# A minibinder on the loops of an MIP18 family-like domain

The surface covered by this binder consisted mostly of loops, rich in proline and hydrophobic side chains and edged with exposed backbone. It belonged to an MIP18 family-like domain-containing protein from Candidatus Magasanikbacteria. The 84-residue minibinder met it with three helices and a loop, the third helix supplying most of the contacts.

Target sequence: MIARDTIIAEFKTIFDPEINLDIWTMGLIYEINIKNENEIHILMTYTTPMCPFGAQIKQQVAEKLTDLNFKKIDIEITFNPPWKPSDDLRIMLGI

Starting binder sequence: MSRREQIRDIREMLEIHRRVFSEMREKFIEAVENGDYEDFFDFLGDGDPDFDDPSNAVIYYAGFSEQLRIIIRILLRRLKRLEN

Folding the sequences together gives this model.
Amino acid sequence: MIARDTIIAEFKTIFDPEINLDIWTMGLIYEINIKNENEIHILMTYTTPMCPFGAQIKQQVAEKLTDLNFKKIDIEITFNPPWKPSDDLRIMLGI
Amino acid sequence: MSRREQIRDIREMLEIHRRVFSEMREKFIEAVENGDYEDFFDFLGDGDPDFDDPSNAVIYYAGFSEQLRIIIRILLRRLKRLEN
């Protein structure tokens, strides 16, 4: 079974081009649900529903999980709750 | 990527987000005026079941407006650093 931390490490290599920061540090990943050795569900979000890079980011998530040998990959996008940068992230970005 | 190319990309992203913000505002105003939130919800996420309750429309508009302002602010800061 692939470890959760291995999956997180892959997400840290996927960058949002608007913020120029990886999607894990941004807090875009809400849940990582490993169902079994072949099946995974990801609950994630975008900075907004109208994010022009959403499809590209979702595709990169799927590609990383495929590289980890998951055969059934379910990536669910939600805005409940909407994304909000953490206080630490606001300090890091100077906002 | 060269500095000039980075500046061009950031300006394109700014234009996109400013247009998205303007269109969201327009659709929200129309929804309030007409009492019909279908076009506003379709703009937020076509067919997404999260966007189906008009009582939440003000909350979504306010929240996504703040997120768009944050993204634009970040892009402007990146641009300023590259141009100076």
């Amino acid at each position: 079974m692939i470890a959760r931390d291995t999956i997180i490490a892959e997400f840290k290599t996927i960058f949002d081009p608007e913020i120029n920061l990886d999607i894990w540090t941004m807090g875009l990943i809400y849940e990582i649900n490993i169902k079994n050795e072949n099946e995974i569900h990801i609950l994630m979000t975008y900075t907004t529903p109208m994010c022009p890079f959403g499809a590209q980011i979702k595709q990169q998530v799927a590609e990383k999980l495929t590289d980890l040998n998951f055969k059934k990959i379910d990536i669910e996008i939600t805005f409940n709750p909407p994304w909000k940068p953490s206080d630490d992230l606001r300090i890091m970005l100077g906002i | 990527m060269s500095r000039r190319e980075q500046i061009r990309d950031i300006r394109e992203m700014l234009e996109i987000h400013r247009r998205v913000f303007s269109e969201m505002r327009e659709k929200f105003i129309e929804a309030v005026e007409n009492g019909d939130y279908e076009d506003f919800f379709d703009f937020l996420g076509d067919g997404d079941p999260d966007f189906d309750d008009p009582s939440n429309a003000v909350i979504y508009y306010a929240g996504f407006s703040e997120q768009l302002r944050i993204i634009i602010r970040i892009l402007l800061r990146r641009l300023k650093r590259l141009e100076n």

All structures and outcomes here were computed predictions, and none was measured at the bench. Each variant was made from, and compared with, the parent sequence, meaning the best binder design at that point.

## 1. Gly63 and Gln67

The first variant had aspartate in place of Gly63 and asparagine in place of Gln67, both in helix 3. The glycine had no steady contact, while the glutamine hydrogen-bonded to the backbone of target Trp83. Its predicted binding was judged far better, and it became the parent sequence.

Asp63 lay against target Pro82 and formed a salt bridge with target Lys84. Asn67 touched target Trp83 and bonded to the backbone of both target Thr47 and Trp83, suggesting that the shorter amide fitted between two loops. Neither substitution was tried alone, so the credit could not be divided.

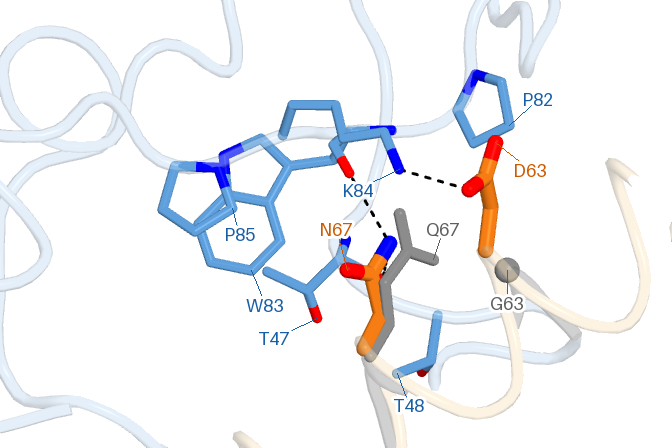
Aspartate in place of Gly63 and asparagine in place of Gln67 near target Thr47, Pro82, Trp83 and Lys84, with old side chains gray, new ones orange and target residues blue. These views use one predicted model apiece and draw its polar contacts as dashes; only those that persist from model to model count as bonds in the text.

## 2. Phe64

Tyrosine was put in place of Phe64, a helix 3 residue lying against target Pro49, Phe79 and Pro82. With this substitution the target was expected to be held more weakly, and phenylalanine stayed. The ring kept its partners, but binder Asp46 lost contact with target Phe79 and Asn80. The added hydroxyl may have fitted poorly among nonpolar neighbors.

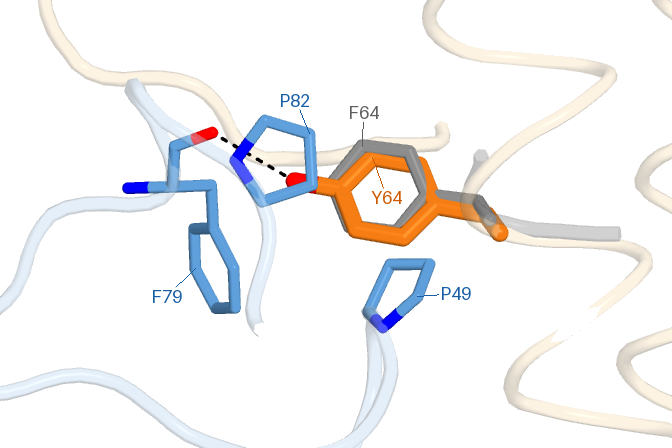
Tyrosine in place of Phe64, with target Pro49, Phe79 and Pro82.

## 3. Arg78

Glutamine went in place of Arg78, which reached from helix 3 to hydrogen-bond with the backbone of target Pro17 and Glu18. This variant was predicted to bind about as strongly as the parent sequence, which was retained. Glutamine kept only the bond to target Glu18, so the other bond and the positive charge seemed dispensable.

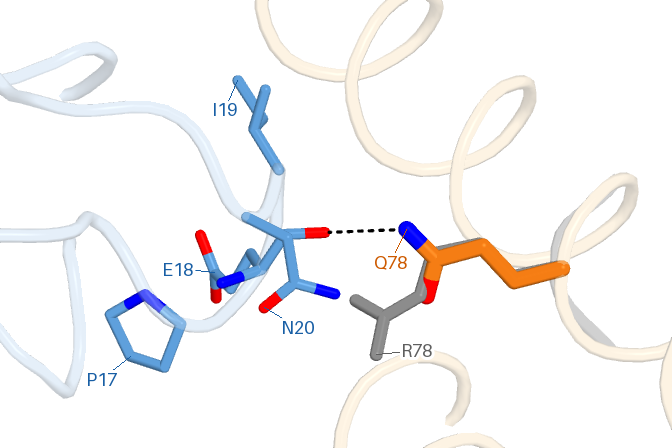
Glutamine in place of Arg78, beside target Pro17 through Asn20.

## 4. Phe43

Tryptophan in place of Phe43 enlarged a helix 2 side chain that rested on target Met50. Computed binding was judged equivalent, and the parent sequence stood. The indole reached target Pro49 as well as Met50, while binder Val20 lost that proline, perhaps an even exchange.

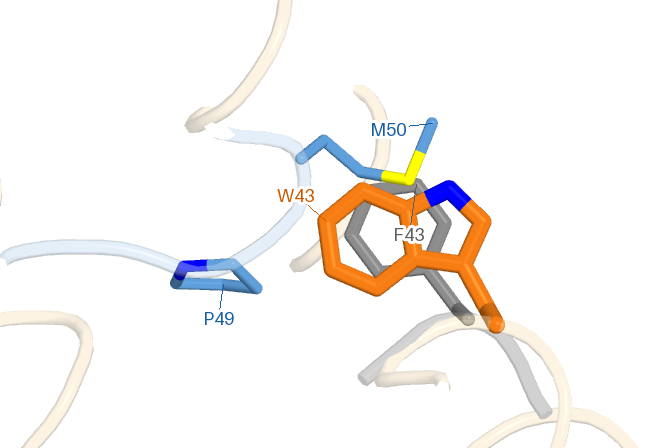
Tryptophan in place of Phe43, with target Pro49 and Met50.

## 5. Phe51 and Arg78

This variant combined tyrosine in place of Phe51, a loop residue touching target Phe79, with tryptophan in place of Arg78, the backbone partner of target Pro17 and Glu18. A weaker hold on the target was predicted, and both were discarded.

Tyr51 found no steady partner, and Trp78 only grazed the residues to which arginine had bonded. Lost packing, lost hydrogen bonds or both could have been responsible.

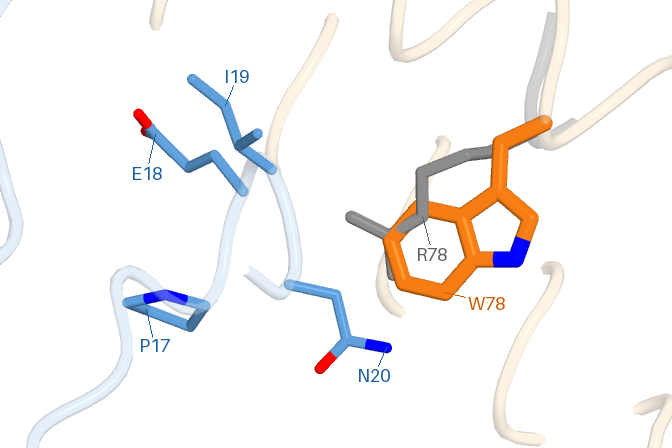
Tryptophan in place of Arg78, beside target Pro17 through Asn20.

## 6. Asn67

Phenylalanine was put in place of Asn67, the helix 3 amide bridging the backbone of target Thr47 and Trp83. This binder was predicted to bind far more weakly than the parent sequence and was dropped. The ring lay against target Trp83, Lys84 and Pro85 but could make neither hydrogen bond. Nonpolar bulk was apparently a poor replacement for a well-placed polar group.

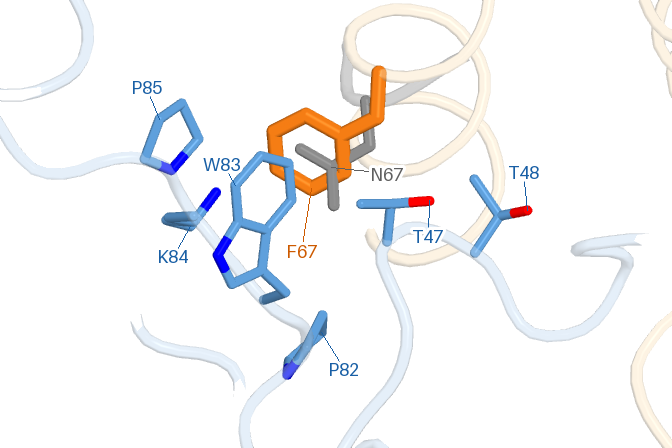
Phenylalanine in place of Asn67, with target Thr47, Trp83, Lys84 and Pro85.

## 7. Ile74

Arginine went in place of Ile74, which sat in helix 3 against target Ile19. Modelled binding was judged worse, so isoleucine remained. Arginine touched target Ile19 and Leu93 and bonded to the former's backbone, while binder Leu75 lost target Glu18. The new bond probably did not repay the cost of placing a charge among aliphatic side chains.

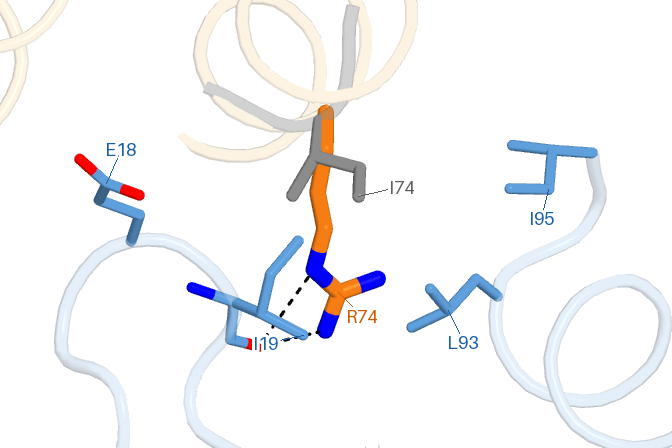
Arginine in place of Ile74, with target Glu18, Ile19, Leu93 and Ile95.

## 8. Phe51

Isoleucine in place of Phe51 removed a loop ring that touched target Phe79. The target was expected to be held about equally tightly, and the parent sequence was kept. Isoleucine met the same partner, suggesting that a hydrophobic side chain sufficed without being aromatic.

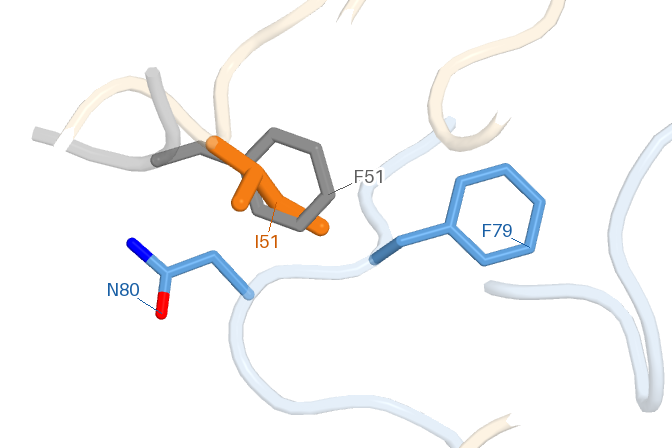
Isoleucine in place of Phe51, with target Phe79 and Asn80.

## 9. Phe64

Histidine was tried in place of Phe64, amid target Pro49, Phe79 and Pro82. The variant was predicted to bind about as strongly as the parent sequence and was not adopted. The imidazole preserved those contacts. Since this smaller polar ring was tolerated, tyrosine's difficulty more likely lay in its length or hydroxyl position than in polarity alone.

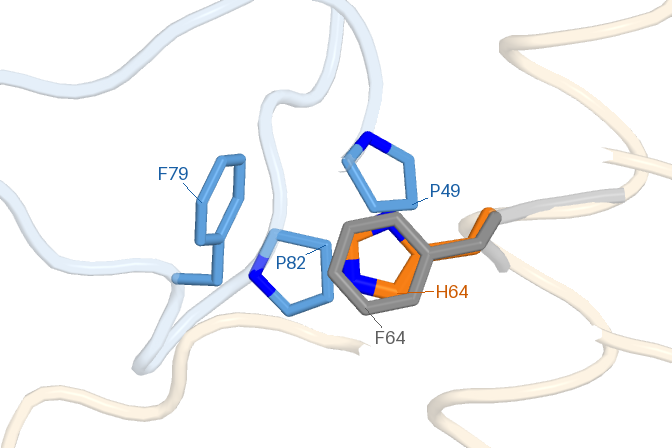
Histidine in place of Phe64, with target Pro49, Phe79 and Pro82.

## 10. Arg73

Alanine went in place of Arg73, a helix 3 residue that bonded to the backbone of target Gly94 and touched target Ile95. Predicted binding was judged equivalent, leaving the parent sequence unchanged. Alanine made no lasting contact, so this link to the target's chain end seemed to contribute little.

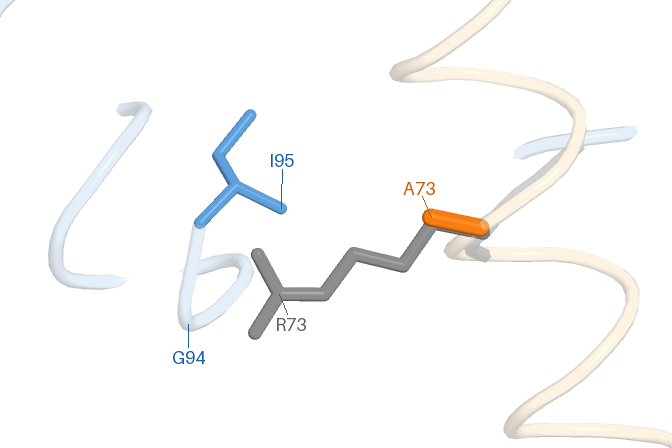
Alanine in place of Arg73, with target Gly94 and Ile95.

## 11. Ile16 and Leu44

Glutamine in place of Ile16 in helix 1 accompanied valine in place of Leu44 in helix 2. The old residues touched target Pro52 and Pro49, respectively. The expected hold on the target was about the same, and neither substitution was kept. Each new side chain retained its proline partner, hinting that these contacts were undemanding.

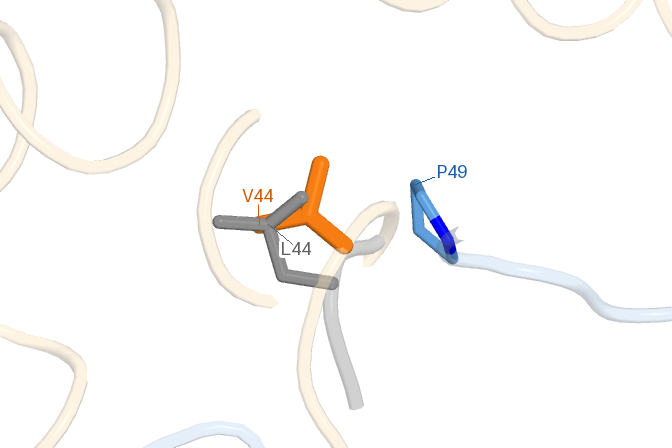
Valine in place of Leu44, with target Pro49.

## 12. Gly47

Phenylalanine was put in place of Gly47, a loop residue with no steady target contact. This binder was predicted to bind more strongly and became the parent sequence.

The ring settled against target Pro49, Ile77 and Phe79, and neighboring binder Asp48 gained hydrogen bonds to target Thr78 and the backbone of target Phe79. Covering this hydrophobic patch, together with the new bonds, plausibly outweighed the proline contacts lost by binder Ile16, Val20 and Leu44.

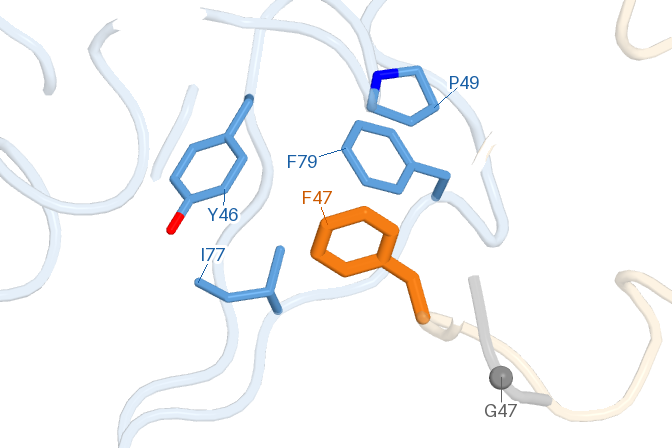
Phenylalanine in place of Gly47 near target Pro49, Ile77 and Phe79, with the old binder laid onto the new pose.

## 13. His17

Glutamate went in place of His17, a helix 1 residue that hydrogen-bonded to target Glu18 and touched target Pro52. Computed binding was judged better, and the substitution was carried forward.

Glu17 lost both interactions, yet stayed against target Glu18, bringing like charges together. Elsewhere, binder Ile16 regained target Pro52 and binder Arg78 reached target Asn20. The contacts of the glutamate itself did not explain the gain.

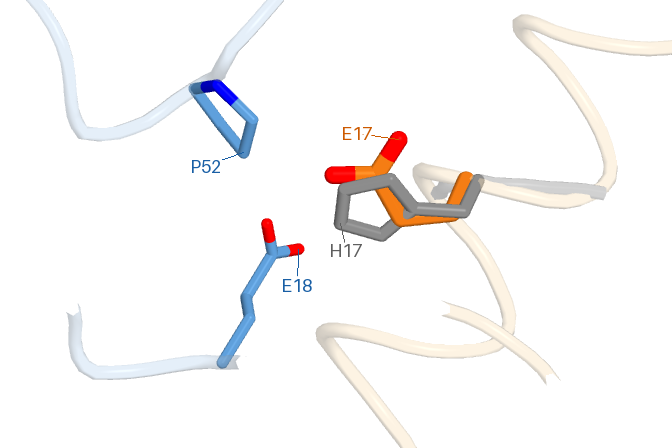
Glutamate in place of His17, with target Glu18 and Pro52.

## 14. Leu75

Glutamine in place of Leu75 altered a helix 3 residue resting on target Glu18. The target was expected to be held more weakly, and leucine was retained. Glutamine kept that contact, but others shifted, and binder Asp48 lost its bond to the backbone of target Phe79. Leucine may have better suited the nonpolar stem of the target glutamate.

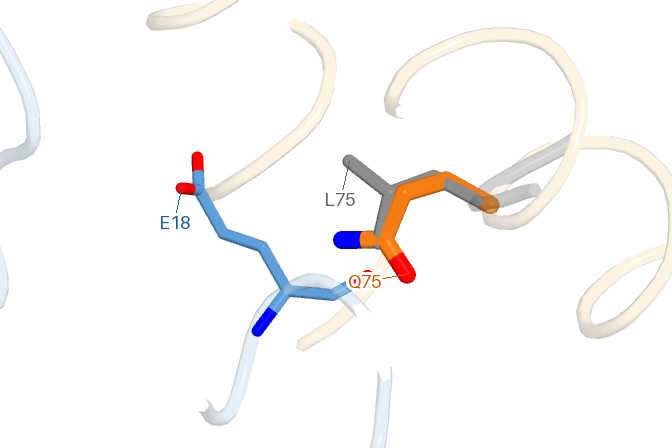
Glutamine in place of Leu75, with target Glu18.

## 15. Arg77

Aspartate was put in place of Arg77, which bonded from helix 3 to the backbone of target Leu93 and Gly94. Predicted affinity roughly matched that of the parent sequence, which stayed. Aspartate had no steady partner, again suggesting that hydrogen bonds near the target's chain end mattered little.

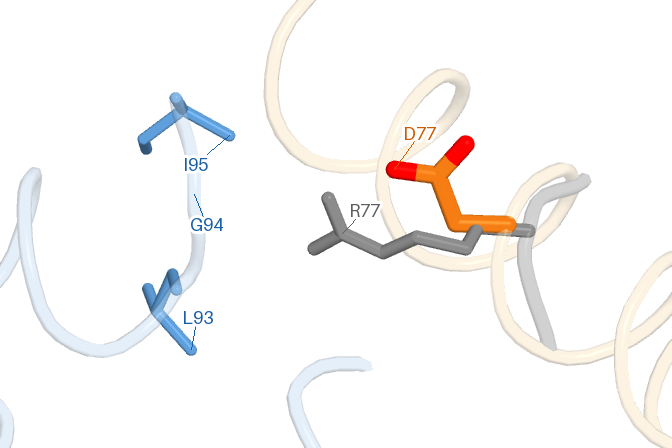
Aspartate in place of Arg77, with target Leu93, Gly94 and Ile95.

## 16. Met13 and Phe64

Aspartate in place of Met13 was paired with tyrosine in place of Phe64. The helix 1 methionine touched target Glu18 and Phe53, and the phenylalanine touched target Pro49, Phe79 and Pro82. Modelled binding was judged worse, and the pair was set aside.

Both positions kept their partners, though Asp13 brought a like charge near target Glu18. Tyrosine alone had been unfavorable in an earlier parent sequence, so the aspartate's share remained uncertain.

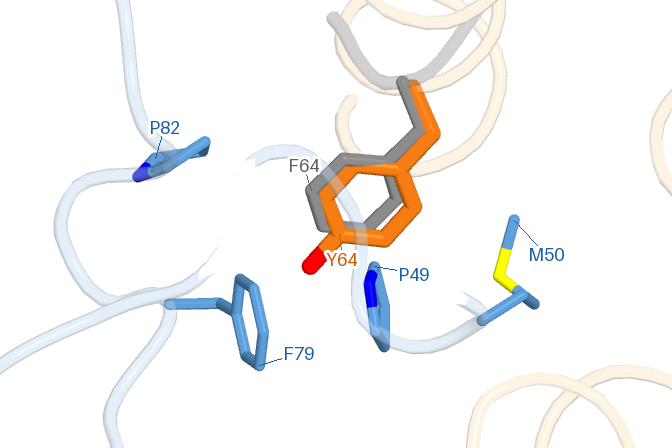
Tyrosine in place of Phe64, with target Pro49, Met50, Phe79 and Pro82.

## 17. Phe47

Valine went in place of Phe47, the loop residue covering target Pro49, Ile77 and Phe79. An about equally tight hold was predicted, and phenylalanine stayed. Valine lost target Ile77, kept the other partners and made a backbone hydrogen bond to target Asn80. A smaller hydrophobic residue apparently served as well as a ring.

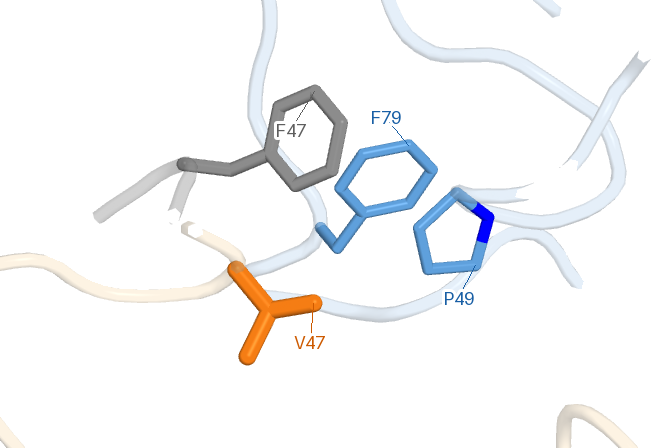
Valine in place of Phe47 near target Pro49 and Phe79, with the old binder laid onto the new pose.

## 18. Arg73

Lysine was put in place of Arg73, which still bonded to the backbone of target Gly94 and touched target Ile95. This variant was predicted to bind about as strongly as the parent sequence and was not taken up. Lysine only brushed those residues, supporting the earlier inference from alanine that the contact was optional.

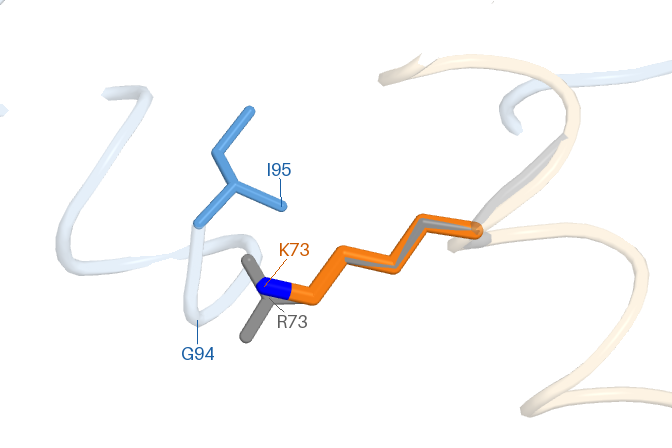
Lysine in place of Arg73, with target Gly94 and Ile95.

## What the predictions favored

The best design was variant 13, whose predicted binding was far better than that of the starting binder and whose interface was modelled with confidence. It carried Glu17, Phe47, Asp63 and Asn67.

Final binder sequence: MSRREQIRDIREMLEIERRVFSEMREKFIEAVENGDYEDFFDFLGDFDPDFDDPSNAVIYYADFSENLRIIIRILLRRLKRLEN

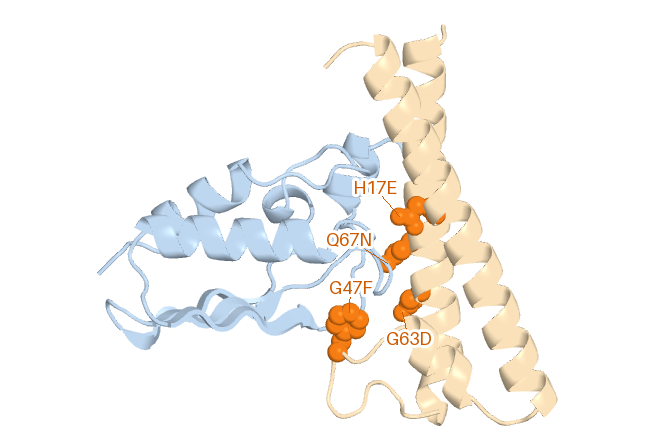
The final complex, with the target pale blue, the binder pale orange and side chains differing from the start as orange spheres.

The predictions favored a polar anchor surrounded by hydrophobic packing. The anchor was binder Asn67, bridging the backbone of target Thr47 and Trp83; it arrived with Asp63, whose separate value was untested. The patch around target Pro49 and Phe79 was best served by phenylalanine or valine at binder position 47, phenylalanine or isoleucine at 51, and phenylalanine or histidine at 64. Beside target Glu18 and Ile19, the preferred binder residues were aliphatic Ile74 and Leu75, a hydrogen-bond donor such as arginine or glutamine at 78 and, for unclear reasons, Glu17.

Binder positions 73 and 77 tolerated the loss of their contacts, and 43 accepted a larger ring. The predictions went against an aromatic ring at binder position 67 most strongly, and also against tyrosine at 64, arginine at 74, glutamine at 75, and tyrosine at 51 combined with tryptophan at 78.